# Substitutions in a minibinder against tRNA-queuosine alpha-mannosyltransferase

Covering a hydrophobic surface also strips water from the polar groups around it, and those groups then need new partners. That was the problem at this site on tRNA-queuosine alpha-mannosyltransferase, where a 65-residue minibinder met a beta strand flanked by greasy helices and charged loops. Nothing was measured here: every structure and outcome came from computational prediction.

Target sequence: MRINWCIQSARVRTETSSMATMSLVSDVVVFNSHFNMDSFLSSILPFMKKIPDHRPKDLAQQIRPKCVVMNYPVQFPDVSSLLPEHKRTRHPCSEKRSEDDDIIRKRGRQSQDDDVIRQSSLLRPPCGSKTIGTPVREVASAAQVKPLHIVWPHRWEHDKNPELFFNTLLRLKEKLLDFHVSVLGETFTDVPEIFSLARVSLDSNILNWGFLPSKDHYLQVLCDADVVVSTAKHEFFGVAMLEAVHCGCFPLCPKALVYPEIFPEQYLYSTPEQLCKRLQELCRRPDLAREHITMVDTSLYSWTSLKTQFQSLLTSDGP

Starting binder: MYVPIIFPFYDDDGDPSASVLFVDRDDNHFLFFRVNGDGEVEYEYYFDSAEEVLDFLEEFFEDRR

In silico complex, binder last:
Amino acid sequence: MRINWCIQSARVRTETSSMATMSLVSDVVVFNSHFNMDSFLSSILPFMKKIPDHRPKDLAQQIRPKCVVMNYPVQFPDVSSLLPEHKRTRHPCSEKRSEDDDIIRKRGRQSQDDDVIRQSSLLRPPCGSKTIGTPVREVASAAQVKPLHIVWPHRWEHDKNPELFFNTLLRLKEKLLDFHVSVLGETFTDVPEIFSLARVSLDSNILNWGFLPSKDHYLQVLCDADVVVSTAKHEFFGVAMLEAVHCGCFPLCPKALVYPEIFPEQYLYSTPEQLCKRLQELCRRPDLAREHITMVDTSLYSWTSLKTQFQSLLTSDGP
Amino acid sequence: MYVPIIFPFYDDDGDPSASVLFVDRDDNHFLFFRVNGDGEVEYEYYFDSAEEVLDFLEEFFEDRR
């Protein structure tokens, strides 16, 4: 029976070969992105060359017709009360108050028995006090403009490449550029050594550092921030980056992983030098980030927008 | 008829993992289970409607951040 085969395959120690076996017996294989789909299919080939009786080309060709991309659904909280003046939209479409649902209240009611699978992965520090956007003046050369506020919203792990981020900030500091930084994320057993060095070297620039237990404080930090930077070497989907864009941050992402599928070219960097140049420009002209109208429609990744695709998957009318 | 639907992925540590949904569209029966990197079933859930599955998936995807 196909169900018993899938259960047995899933209960074997998960390896690329086990994932390939389950994919062969499945009718549909769902990925959150084309990047994740292509990465999976490409990983089959090198492994299958070690198995005498298999032909790696045939496996990927058999699995590929079953593959469907369904983007990862993201819960976007209503942050309209947290946004500083310069981030509030004046466009009538901002009257889409359909996102005023209390996500916390919904979770509490629906998930009483499912606590193991539901965690708030938003991590949140105390935010700075209310940010008042600096009014634009015709002559801004002598006016004090608040330093650019940069956020790094990753877990403190080597695969997030904190070295690239902190080395870039140190170069900005060597160029006498003024900025603030919030370095937000959970820590695990093996915290990269660069964090200790960066804490000292960037002490005067730091607004927030580490894990913030309050989701409301985390959202306030994102709402107050100007730029969000990813330096990830591995990325599941980029939920933290999408949440920061929802909070009105200007995103800077690698031209790699899933990011090109989500973010237009203007938000992508290919080299450390490109990242540094983009941040230098924004440090000199914070208005470029603060007045920016995002080209990313985050509502496309909401459960409301994606639910129909998952619903079709569950019915006879299929995808 | 059973429709086995698989969600293969690599976690933040780069380890392969999967969630599996069995759909019996004819009988409106649904079995969901998640397998960890060690091949152990972490949890199993049964549903009697697509609506219940959709409500569960909404919360399940929040957990993966």

In the starting model, the binder's first strand paired with the target's Asp27 to Val30, while its helix lay across the target's Trp303, Phe310 and Leu314. Each trial was compared with the baseline, the best design up to that point.

## Trial 1: F33Y and A50L

With F33Y and A50L adopted, the binder was predicted to bind about as before. In its third strand, Phe33 had touched the target's Ile7 and Ala10, whereas tyrosine kept only Ala10. In its helix, Leu50 reached beyond the target's Leu314 to Gln311 and Thr315, but binder Leu54 lost Leu314. Gains and losses may have cancelled, and neither substitution was kept.

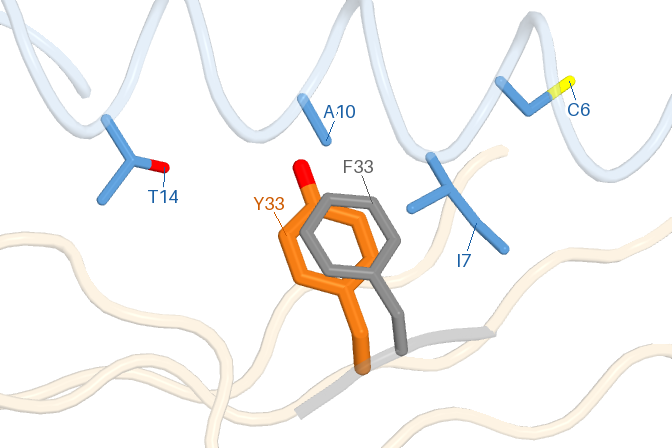
F33Y near target Cys6, Ile7, Ala10 and Thr14, with the old side chain gray, the new one orange and target residues blue. Here and below, any dashes link polar atoms that lie close in one sampled model; the description keeps to bonds found in a majority of the models.

## Trial 2: P8Y

Taking on P8Y improved predicted binding. Pro8, in the binder's first strand, had rested against the target's Met19, Val29 and Phe31. Tyrosine kept those neighbours and added hydrogen bonds to the target's Ser23 and Met19 backbone, plus a backbone-to-backbone bond with Val30.

Proline has no amide hydrogen to donate, so replacing it probably extended the strand pairing, while tyrosine's hydroxyl found polar partners beside a greasy patch. The pose shifted, bringing binder Phe7 against target Leu313 and binder Phe9 against target Asn32 and Tyr72. This became the baseline.

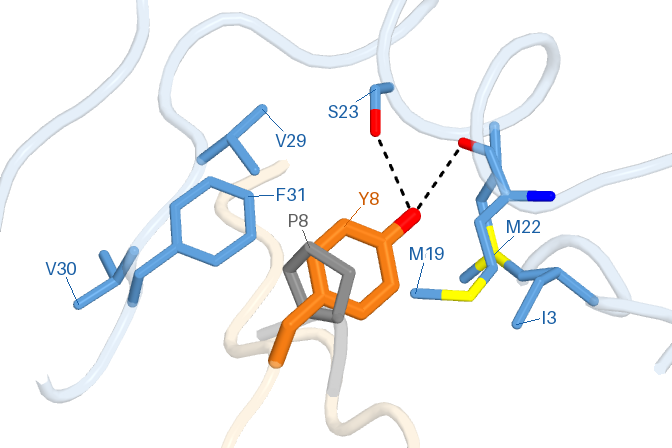
P8Y among target Met19, Met22, Ser23, Val29, Val30 and Phe31.

## Trial 3: G37L

Applied to the baseline, G37L was neutral for predicted binding. The binder's loop glycine had no lasting contact, and leucine only grazed the target's Arg13 and Thr14, probably burying too little surface to matter. It was dropped.

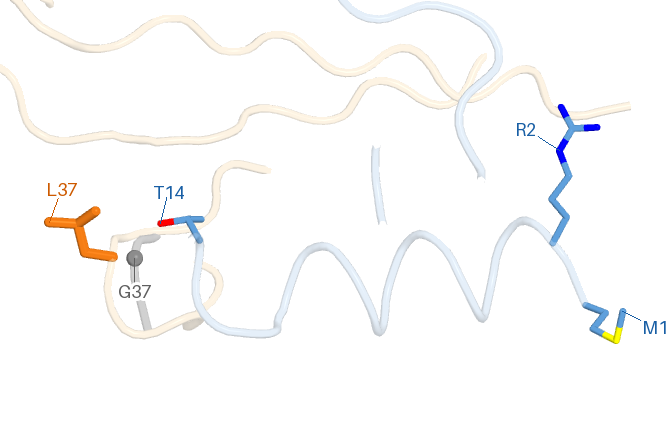
G37L with target Met1, Arg2 and Thr14.

## Trial 4: V53A and L54R

V53A with L54R was a large regression in predicted binding. In the binder's helix, Val53 had touched the target's Leu314, and Leu54 had nestled among Trp303, Lys307, Phe310, Gln311 and Leu314. The variant could not be placed reliably, so its contacts were unknown.

Arginine plausibly forced a charge into a hydrophobic patch beside a lysine, while alanine removed packing, but their effects could not be separated. The baseline stood.

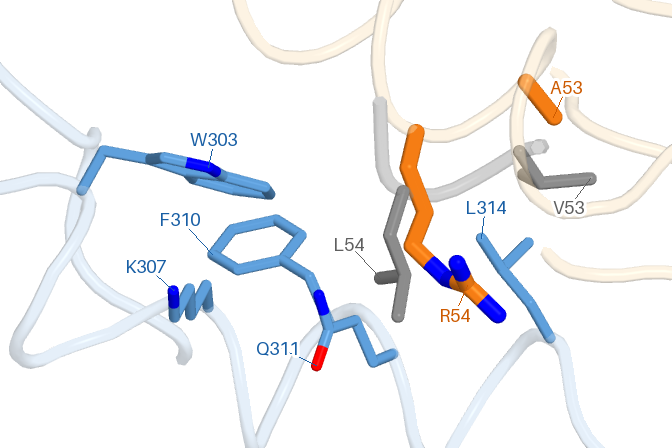
L54R and V53A with target Trp303, Lys307, Phe310, Gln311 and Leu314.

## Trial 5: G37E and E40D

Once G37E and E40D were in place, modelled binding was essentially unchanged. Neither binder loop position had engaged the target consistently. Glu37 now brushed the target's Thr14 and Asp40 its Arg11, without a steady salt bridge. Both were discarded.

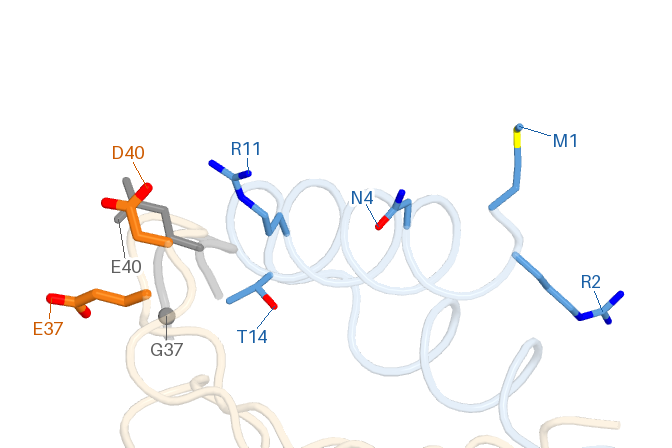
G37E and E40D with target Met1, Arg2, Asn4, Arg11 and Thr14.

## Trial 6: F7N and F9M

Introducing F7N and F9M weakened predicted binding. In the binder's first strand, Phe7 had covered the target's Val30, Phe310 and Leu313, and Phe9 had met Val30, Phe31, Asn32, Tyr72 and Phe310. Asn7 held no stable contact, and Met9 reached only the target's Phe236.

The pose moved, and binder Ile5 lost target Val28. The rings had probably anchored the strand to hydrophobic surface, though the trial could not show which mattered more. Both phenylalanines stayed.

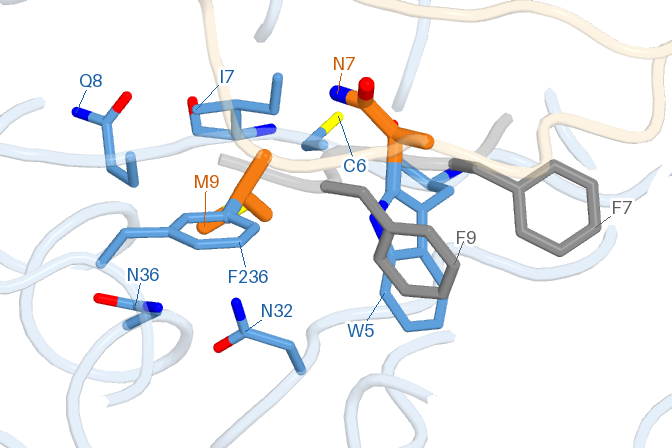
F9M and F7N with target Trp5, Cys6, Ile7, Gln8, Asn32, Asn36 and Phe236.

## Trial 7: E40Q

E40Q made no appreciable difference to predicted binding. The binder's loop glutamate had no regular partner, and glutamine merely skimmed the target's Ala10, suggesting that charge mattered little here. It was not retained.

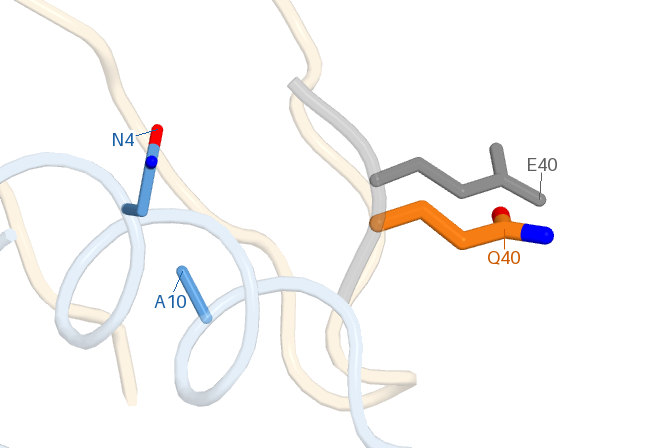
E40Q with target Asn4 and Ala10.

## Trial 8: V35I and R65Y

V35I with R65Y came out level with the baseline in predicted binding. In the binder's third strand, Ile35 reached the target's Ala10, where valine had no steady contact. At the binder's C-terminus, Arg65 had hydrogen-bonded to the target's Gln75 backbone while sitting near the like-charged Lys215. Tyrosine removed that charge but lost the bond, only lightly touching the target's Lys215, Tyr218 and Glu243. This looked like an even trade, and neither was kept.

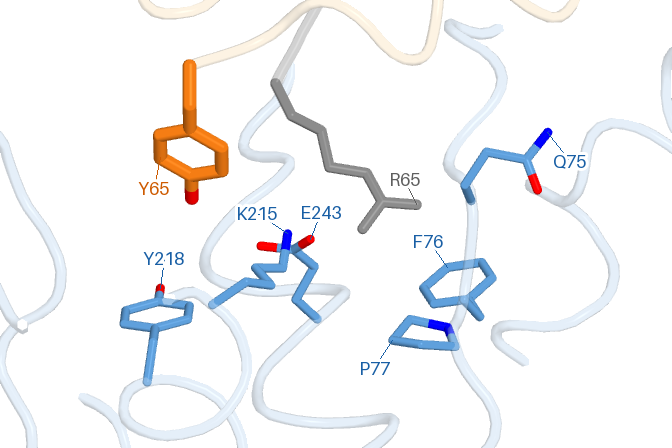
R65Y with target Gln75, Phe76, Pro77, Lys215, Tyr218 and Glu243.

## Trial 9: E62Q

With E62Q, the binder was expected to hold the target as before. Glu62, in its helix, had leaned on the target's Gln75, and glutamine added a hydrogen bond to that contact. An exposed bond competes with water, which may explain why it bought so little. The baseline was unchanged.

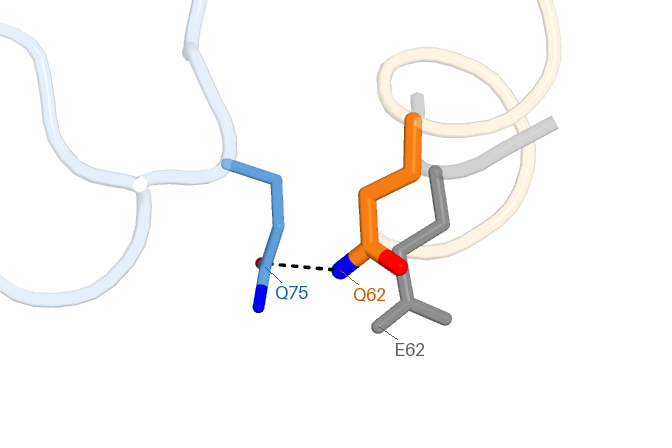
E62Q beside target Gln75.

## Trial 10: A50L

A50L alone brought no real change in predicted binding. Again, the helix leucine added the target's Gln311 and Thr315 to alanine's contact with Leu314, but binder Phe30 and Leu54 both lost Leu314. The extra bulk seemed to redistribute packing, and it was dropped.

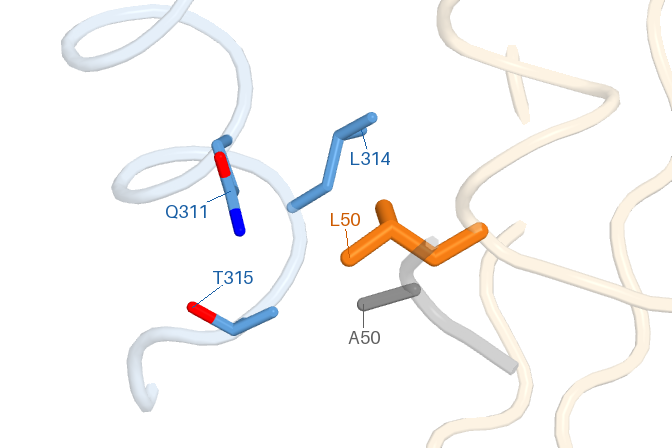
A50L against target Gln311, Leu314 and Thr315.

## Trial 11: V53M and R64E

Together, V53M and R64E were neutral for computed binding. In the binder's helix, Met53 touched the target's Leu314 as valine had. Glu64 gave up arginine's hydrogen bond to the target's Tyr72 and scarcely reached it. That bond appeared dispensable, at least alongside another hydrophobic residue at 53. Neither substitution was carried forward.

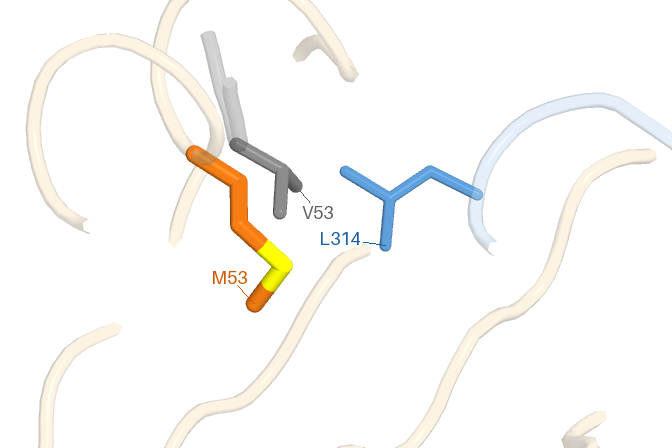
V53M beside target Leu314.

## Trial 12: I5R and D38K

I5R with D38K improved on the baseline in predicted binding. Ile5, in the binder's first strand, had lain against the target's Val28 and Leu313. Arginine still touched Val28, formed a salt bridge with the target's Asp27 and hydrogen-bonded to the Leu313 backbone. Its long stem and charged tip seemed suited to this boundary between greasy and polar surface.

Binder loop position 38 had no lasting contact as either aspartate or lysine, making Arg5 the likelier contributor, though it was never tested alone. The pose also shifted, with binder Phe7 gaining target Leu314 and binder Phe9 losing target Asn32 and Tyr72. Both substitutions joined the baseline.

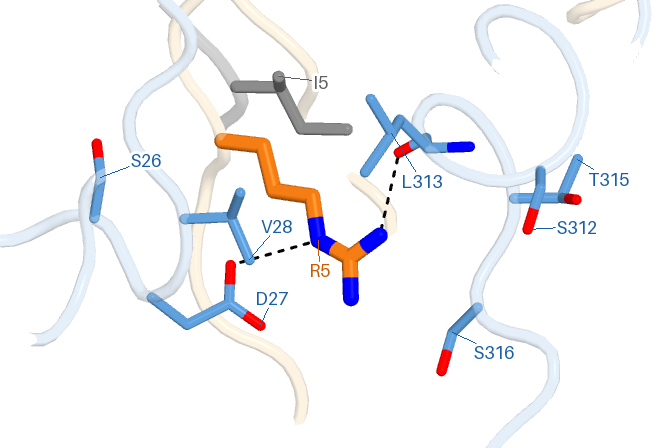
I5R with target Ser26, Asp27, Val28, Ser312, Leu313, Thr315 and Ser316.

## Trial 13: P4M

With P4M adopted, the binder was predicted to bind more tightly. Pro4, opening its first strand, had touched the target's Met1, Val25 and Ser26. Methionine lay against the target's Arg2 instead and preserved the backbone bond with Asp27. Other contacts came and went, including a new hydrogen bond from binder Arg25 to the target's Leu314 backbone. The contacts did not clearly explain the gain, although a more flexible backbone may have helped. P4M was kept.

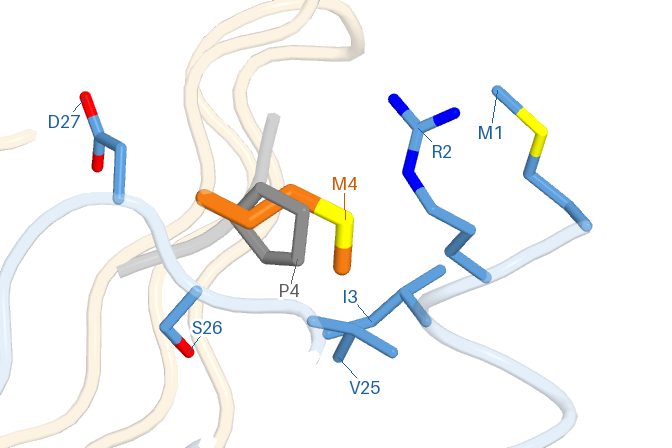
P4M with target Met1, Arg2, Ile3, Val25, Ser26 and Asp27.

## Trial 14: D15L and R65Q

Adding D15L and R65Q strengthened predicted binding. Binder Asp15, in a loop, had no steady partner, and leucine just grazed the target's Ser39, Phe40 and Ser43. Binder Arg65 now had a salt bridge with the target's Glu243 but remained near Lys215. Glutamine removed that like-charge pairing, hydrogen-bonded to Glu243 and the Gln75 backbone, and touched the target's Val74 and Val239.

Unlike the earlier tyrosine, it shed the charge while keeping polar bonds, which may have helped. Neither substitution could be credited alone, and both were kept.

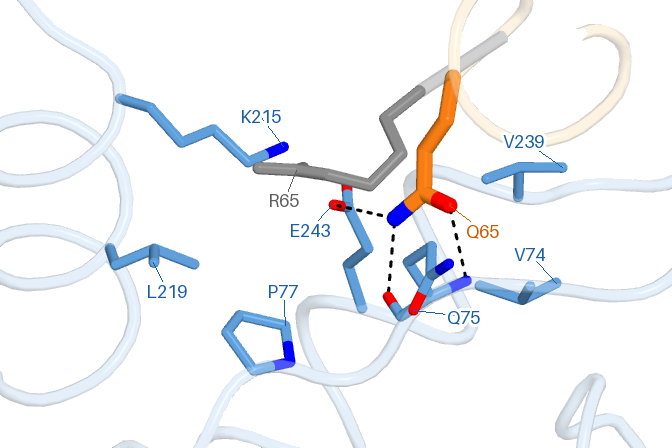
R65Q among target Val74, Gln75, Pro77, Lys215, Leu219, Val239 and Glu243.

## The resulting design

The best design carried P4M, I5R, P8Y, D15L, D38K and R65Q. Its predicted binding was far better than the start's, with a confidently modelled interface.

Final binder: MYVMRIFYFYDDDGLPSASVLFVDRDDNHFLFFRVNGKGEVEYEYYFDSAEEVLDFLEEFFEDRQ

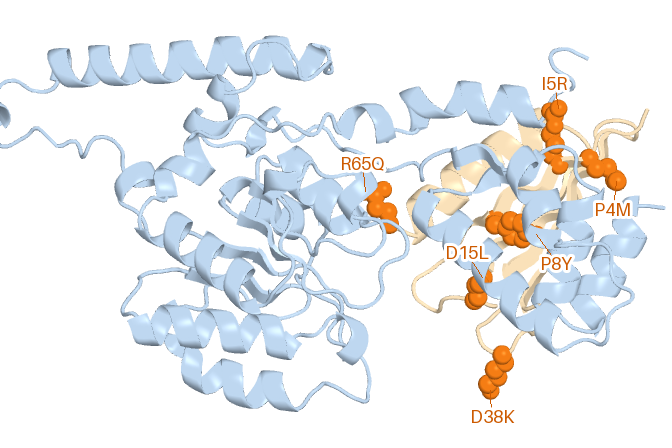
The final complex, with the target pale blue, the binder pale orange and side chains that differ from the start as orange spheres.

## What this target wants

The predictions favored a binder strand paired with the target's Asp27 to Val30, with methionine over proline at binder position 4 and tyrosine at 8 for both packing and hydrogen bonding. They also favored aromatic rings at 7 and 9 and hydrophobic helix residues at 53 and 54, covering the patch around the target's Phe310 and Leu314. The binder's unvaried Phe61 extended that cover to the target's Tyr72 and Trp303.

At the rim, with evidence only from paired substitutions, the models preferred binder Arg5 near the target's Asp27 and a neutral hydrogen-bonding residue at 65, between the target's Lys215 and Glu243. Changes at binder positions 37, 40, 50 and 62 offered little. The things to avoid, by these predictions, were stripping the strand's phenylalanines and trading the helix's hydrophobic packing for a small residue and a charge.